User: The target is a DUF7344 domain-containing protein from Halobacteriales.

Target sequence: MAVEHGEGLPGHVVDDLLASPRRRRLLGILRREDRPVCLTELATELAAAGPDGSTEAVSAAERRAVEARLREEDVPKLLATDVVAYDSTLDALSLSGSAAQVEPRLADEP

Starting nanobody sequence: QVQLVESGGGMVQPGGSLRLSCAASGFTVDEAIMSWVRRAPGKGPEWVSTIGPGGGYTDYADSVKGRFTISRDNAKNTLYLQMNSLKPEDTALYYCAKFDFRDGRLSVYWGQGTQVTVSS

Folding the sequences together gives this model.
């Protein structure tokens, strides 16, 4: 069922979504790109964590581990709250209706 | 056809317990990522809990940890949410959801929801 945008997400829901450094970075990437970003690309960028991390240094094993975590842990939460939408043709995420409640708190994310 | 039918909701006093059921058809619950999500009156949705394929992991929102338990019965092809120590803040319409990554794409299936009301 699609989420209705009545009074919006409860504050503790927003807090829980943003408690994970990985979720904050994921949402920051989606905001920066302002387009659907495929899960493989997201996983690669997330695996390249650190001030000077390069996506070219990310091994396939590291990418696959992060991608699995995204699919099992993060995507269900983000879809359930309508913070992201999923495009099955592209296997990609984009920001969705409830994202307006989290975007102001993503300052300084990549 | 994937179908999810929730039941077990009702009215209960604070401190009480309920067990929600989500009867599944069209797939095997043991093979899926399944979640419980709730929507309080006038609020947006809140993720509650997730169980992975084969019982590989379970996870809970902080607001329900220690009080709620997600489980499934593969013989009955049913997902459960045991809710103990219920609070007025748990009042919501509770949905089960299935996340299907078949063929490298995600499909999300929702039930119609079951109402839980916690009040004195």
């Amino acid at each position: 069922m699609a989420v209705e945008h009545g009074e919006g997400l409860p504050g503790h829901v927003v807090d829980d979504l943003l408690a994970s450094p990985r979720r904050r970075r994921l949402l920051g990437i989606l905001r920066r790109e302002d387009r659907p970003v495929c899960l493989t690309e997201l996983a690669t960028e997330l695996a390249a964590a650190g001030p000077d991390g390069s996506t070219e240094a990310v091994s396939a094993a590291e990418r696959r581990a992060v991608e699995a975590r995204l699919r099992e842990e993060d995507v269900p939460k983000l879809l359930a709250t309508d913070v992201v939408a999923y495009d099955s043709t592209l296997d990609a995420l984009s920001l969705s209706g409830s994202a307006a409640q989290v975007e102001p708190r993503l300052a300084d994310e990549p | 056809q994937v179908q999810l039918v929730e039941s077990g909701g009702g009215m209960v006093q604070p401190g009480g317990s309920l067990r929600l059921s989500c009867a599944a058809s069209g797939f095997t619950v043991d093979e899926a990522i399944m979640s419980w999500v709730r929507r309080a009156p006038g609020k947006g949705p809140e993720w509650v809990s997730t169980i992975g394929p084969g019982g590989g992991y379970t996870d809970y929102a902080d607001s329900v940890k220690g009080r709620f338990t997600i489980s499934r019965d593969n013989a009955k092809n049913t997902l459960y949410l045991q809710m103990n120590s219920l609070k007025p803040e748990d009042t919501a319409l509770y949905y089960c959801a299935k996340f299907d990554f078949r063929d490298g794409r995600l499909s999300v299936y929702w039930g119609q929801g079951t109402q839980v009301t916690v009040s004195s």

All structures and binding effects here are computed predictions, not laboratory measurements.

The first mutant carries I33S in the binder's CDR1, numbering sequentially along each chain. The starting design, our reference, has no reliable pose, so I33's contacts are unknown. Does I33S help or hurt?

Model: It is predicted to hurt. The mutant cannot be placed reliably either, so no contacts explain why. I33 stays.

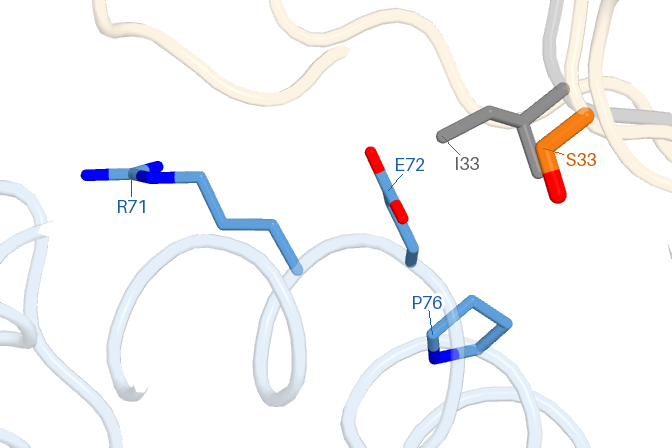
I33S is shown with the old side chain in gray, the new one in orange, and target R71, E72 and P76 in blue. Only one of the repeated predictions is pictured each time, with dashes for its possible hydrogen bonds; the text goes by what most predictions agree on, which may be fewer bonds.

User: Y57F removes a hydroxyl in CDR2, where contacts are also unknown. How does this mutant compare with the reference?

Model: It is predicted to bind comparably, and its pose remains uncertain. Y57 is kept.

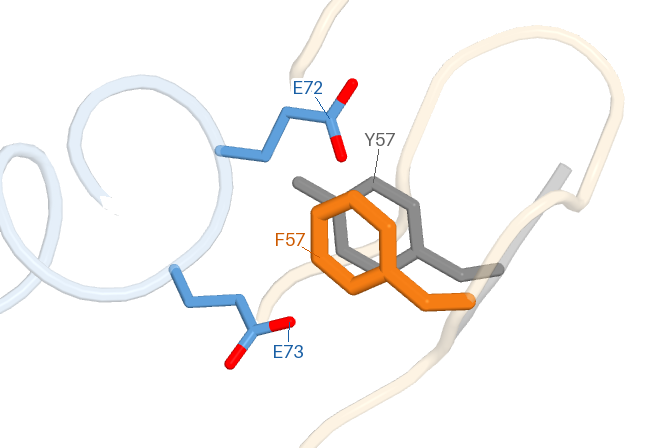
Y57F is shown with target E72 and E73.

User: R105K exchanges one positive residue for another in CDR3, with no known partners. How does it change affinity?

Model: Predicted affinity is about unchanged. There is still no dependable pose, and R105 remains.

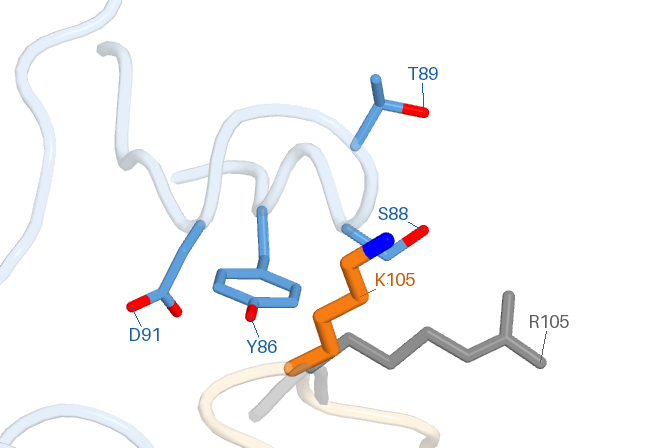
R105K is shown with target Y86, S88, T89 and D91.

User: F99W enlarges a CDR3 ring whose contacts are undetermined. Would this mutant bind more weakly than the reference, or more strongly?

Model: Probably neither; the predictions are roughly equal. The larger ring does not settle the pose, so F99 stays.

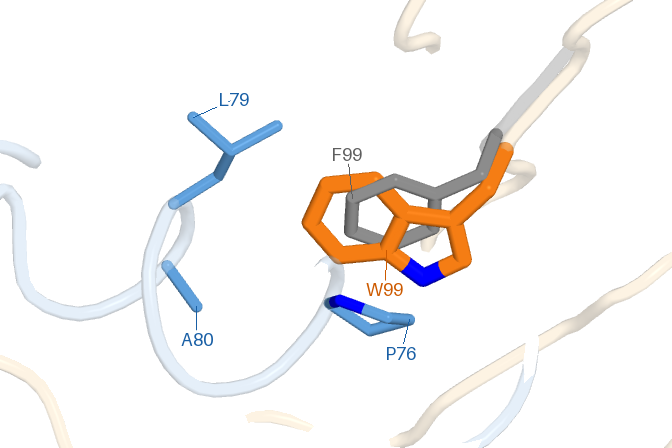
F99W is shown with target P76, L79 and A80.

User: F101W makes the same exchange further along CDR3, again without known contacts. Does it make the association less stable?

Model: No, the modelled association becomes far more stable, and this mutant becomes the reference. The binder now has a defined pose, with W101 against target L39, R71, V75 and Y86 and hydrogen bonded to the R71 backbone. The indole probably fills this largely nonpolar site better, and it offers an NH donor that phenylalanine lacks.

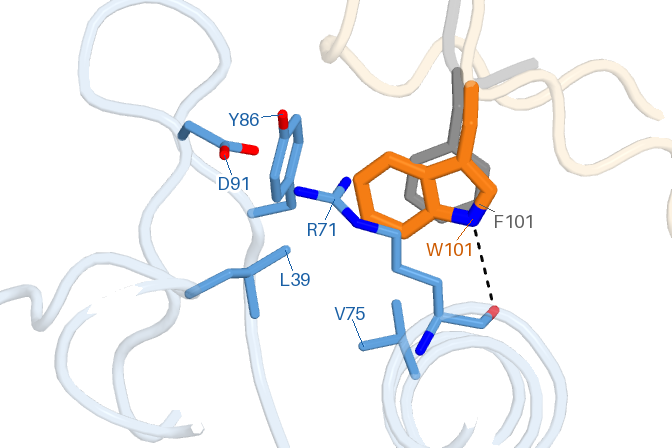
F101W is shown with target L39, R71, V75, Y86 and D91.

User: In this reference, binder R105 lies against target S88 and D91 and hydrogen bonds to the S88 backbone. Is R105Y likely to make the binder stickier?

Model: No, it is predicted to be less sticky. Tyrosine only grazes target Y86 and S88, and the hydrogen bond is gone. Flexible, positive arginine may better suit this polar patch beside acidic D91.

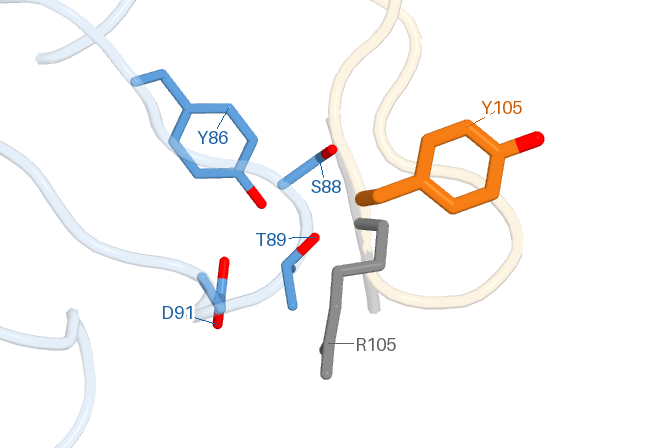
R105Y is shown with target Y86, S88, T89 and D91.

User: W101V puts a small branched residue where tryptophan meets target L39, R71, V75 and Y86. Does it help or hurt?

Model: It hurts predicted binding greatly, and the pose becomes uncertain again. Valine probably cannot span the site, and its side chain cannot donate a hydrogen bond.

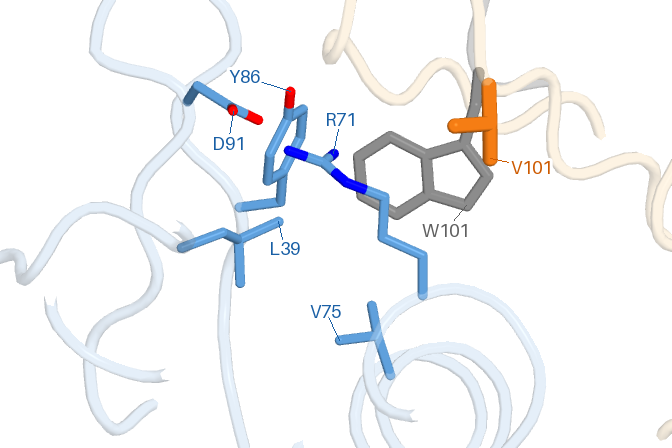
W101V is shown with target L39, R71, V75, Y86 and D91.

User: D59 in CDR2 forms a salt bridge with target K77. Following D59P, how does the binder compare with the reference?

Model: It is predicted to bind far worse. Proline makes no lasting target contact. Losing the charge pair is a likely cause, though proline may also distort the binder's backbone.

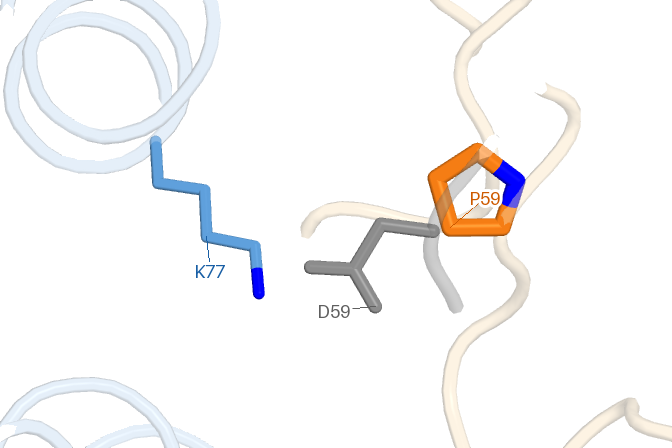
D59P is shown with target K77.

User: T50 in CDR2 only brushes target E72. How does T50Q change affinity?

Model: It raises predicted affinity greatly, and joins F101W in the reference. Q50 hydrogen bonds to the backbone of target E72, while binder Y57 loses its packing against target E73. The longer side chain probably brings an amide to a backbone group that threonine cannot reach.

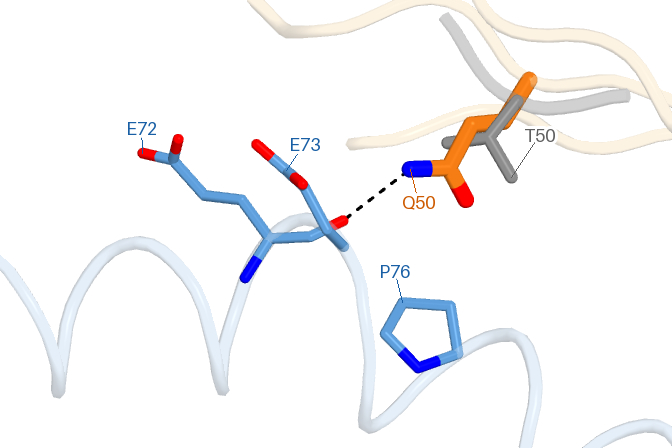
T50Q is shown with target E72, E73 and P76.

User: Binder F99 now rests against target P76 and L79. Would the F99M mutant bind more weakly or more strongly?

Model: More weakly, according to the prediction. Methionine keeps the P76 contact but loses L79, which binder L106 picks up. A rigid ring probably covers this nonpolar helix surface better than a flexible chain, and F99 stays.

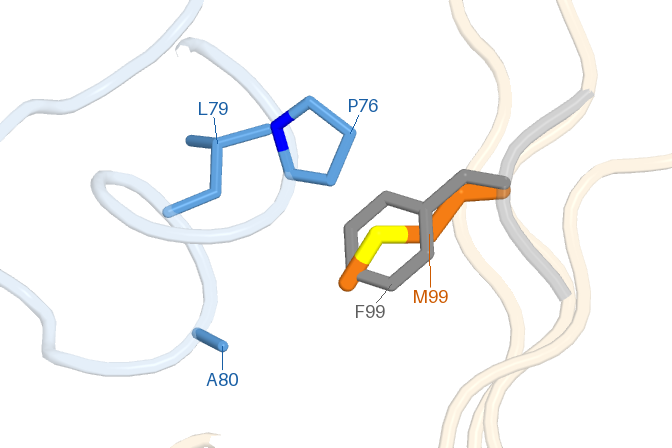
F99M is shown with target P76, L79 and A80.

User: L106 in CDR3 leans on target Y86 and hydrogen bonds to it through its own backbone. Does L106Y make the association less stable?

Model: Yes, the computed association is far less stable. Y106 contacts target R71, V75, P76, L79 and Y86 and bonds to the R71 backbone. Meanwhile, binder W101 loses that same bond and its packing against target L39 and V75. Tyrosine appears to compete for the tryptophan's site, so its added contacts come at a cost to the whole interface.

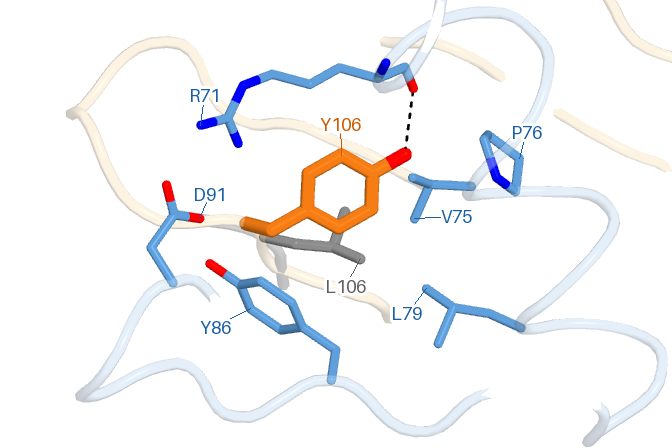
L106Y is shown with target R71, V75, P76, L79, Y86 and D91.

User: L106Q replaces the same leucine beside target Y86 with a polar amide. Is the binder likely to be stickier?

Model: No, it is expected to be much less sticky. Q106 loses the Y86 contacts and just skims target S88. Binder W101 gains contact with target L79, but framework V37 leaves target A80. Without leucine's nonpolar packing, the binder may sit differently.

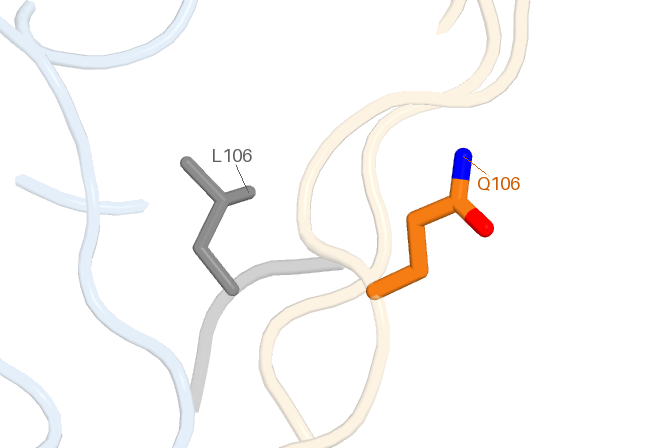
L106Q is shown with the old binder laid onto the new pose and no target residue close enough to draw.

User: G56 in CDR2 has no persistent target contact. Does G56S help or hurt?

Model: Neither, in the prediction. Serine finds no steady partner either, which may explain the tolerance. Elsewhere, binder R39 gains a hydrogen bond to the backbone of target A2, without evident benefit. The reference keeps G56.

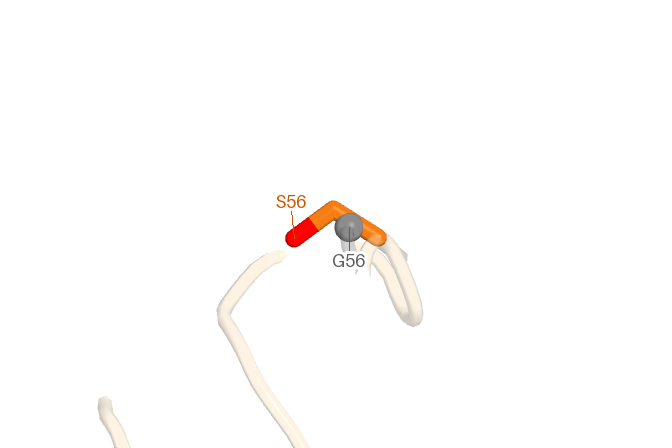
G56S is shown with no target residue close enough to draw.

User: In the current reference, binder R105 makes only light contact with target Y86 and S88. How does the R105Q mutant compare?

Model: It is predicted to bind worse, although Q105 hydrogen bonds to the S88 backbone. The contacts do not explain this. Positive charge near target D91 may matter, since glutamine and tyrosine both remove it. Lysine keeps it and is tolerated, though in a design with an uncertain pose.

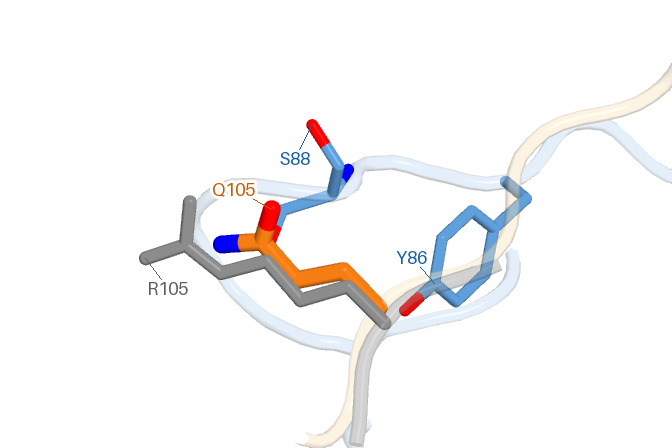
R105Q is shown with target Y86 and S88.

User: L106S puts a small polar residue in place of the leucine against target Y86. How does it change affinity?

Model: It lowers predicted affinity sharply. S106 holds no steady contact. Binder Q50 gains packing with target P76, and binder V108 with target L79, but binder V37 and W101 lose target A80 and L39, respectively. Together, the substitutions at 106 suggest a need for a medium-sized nonpolar side chain, and leucine stays.

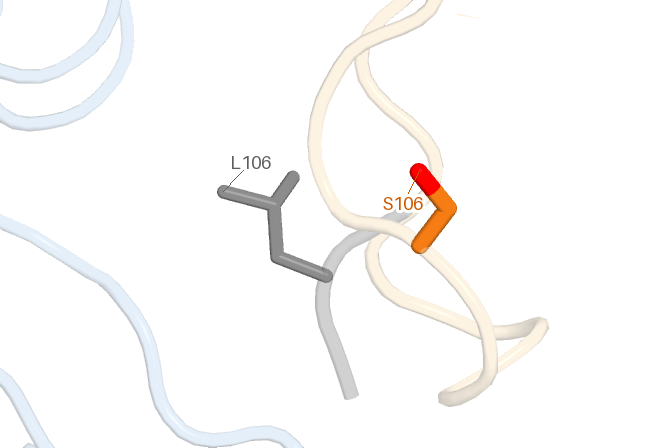
L106S is shown with the old binder laid onto the new pose and no target residue near enough to draw.

User: A32 in CDR1 makes no lasting target contact. Would the A32V mutant bind more weakly than the reference, or more strongly?

Model: More strongly, by prediction, so A32V is carried forward. V32 has no steady target contact either, but framework G44 gains a backbone-to-backbone hydrogen bond with target E7. Any effect is probably indirect, perhaps through packing within the binder.

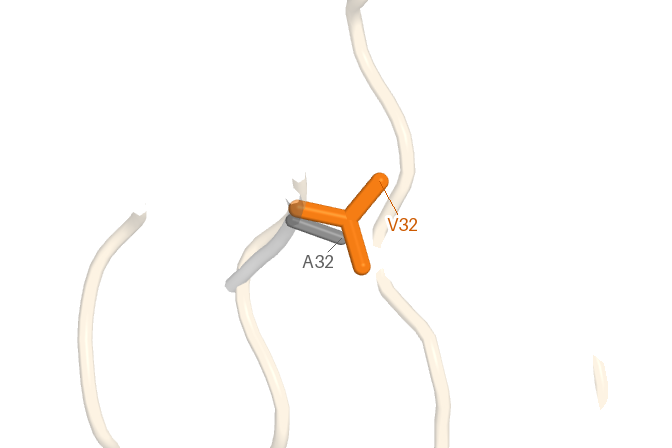
A32V is shown with no target residue near enough to draw.

User: W101L puts an aliphatic residue where the indole touches target L39, R71, V75 and Y86 and bonds to the R71 backbone. Does it make the association less stable?

Model: Yes, far less stable in the model. L101 keeps only the packing against R71. Binder Y57 and L106 pick up target E73 and L79, respectively, but framework V37, G44 and P45 lose their respective contacts with target A80, E7 and V3. As with phenylalanine and valine, hydrophobicity seems insufficient without the indole's size and donor.

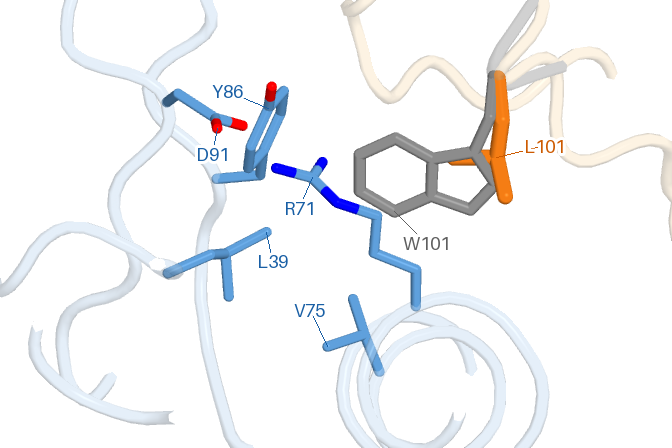
W101L is shown with target L39, R71, V75, Y86 and D91.

User: Which design is best overall?

Model: The one carrying F101W, T50Q and A32V, which is predicted to bind far better than the start.

Its sequence is: QVQLVESGGGMVQPGGSLRLSCAASGFTVDEVIMSWVRRAPGKGPEWVSQIGPGGGYTDYADSVKGRFTISRDNAKNTLYLQMNSLKPEDTALYYCAKFDWRDGRLSVYWGQGTQVTVSS

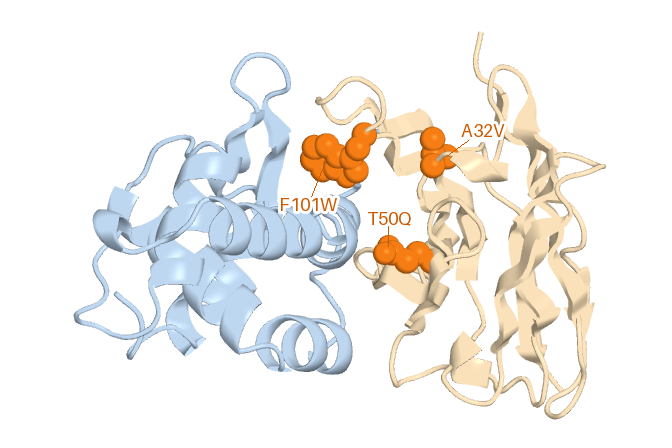
The final complex shows the target in pale blue and the binder in pale orange, with the V32, Q50 and W101 side chains as orange spheres.

User: What does this target want from a binder?

Model: The predictions favor a nonpolar core in CDR3. Tryptophan at 101 sits among target L39, R71, V75 and Y86 and bonds to the R71 backbone. Phenylalanine at 99 covers target P76 and L79, and leucine at 106 meets target Y86 without crowding the tryptophan.

Around that core, they favor glutamine at 50 to reach the target's E72 backbone, aspartate at 59 to pair with target K77, and arginine at 105 beside target S88 and D91. In CDR1, they prefer valine at 32 and isoleucine at 33, which rests against target E72 in the final model. The framework also makes contacts, including V37 with target A80 and E46 with target H12 and V13, but no substitution tests those positions.

They disfavor a smaller residue at 101, a bulky aromatic or polar residue at 106, methionine at 99, proline at 59, serine at 33, and losing the positive charge at 105.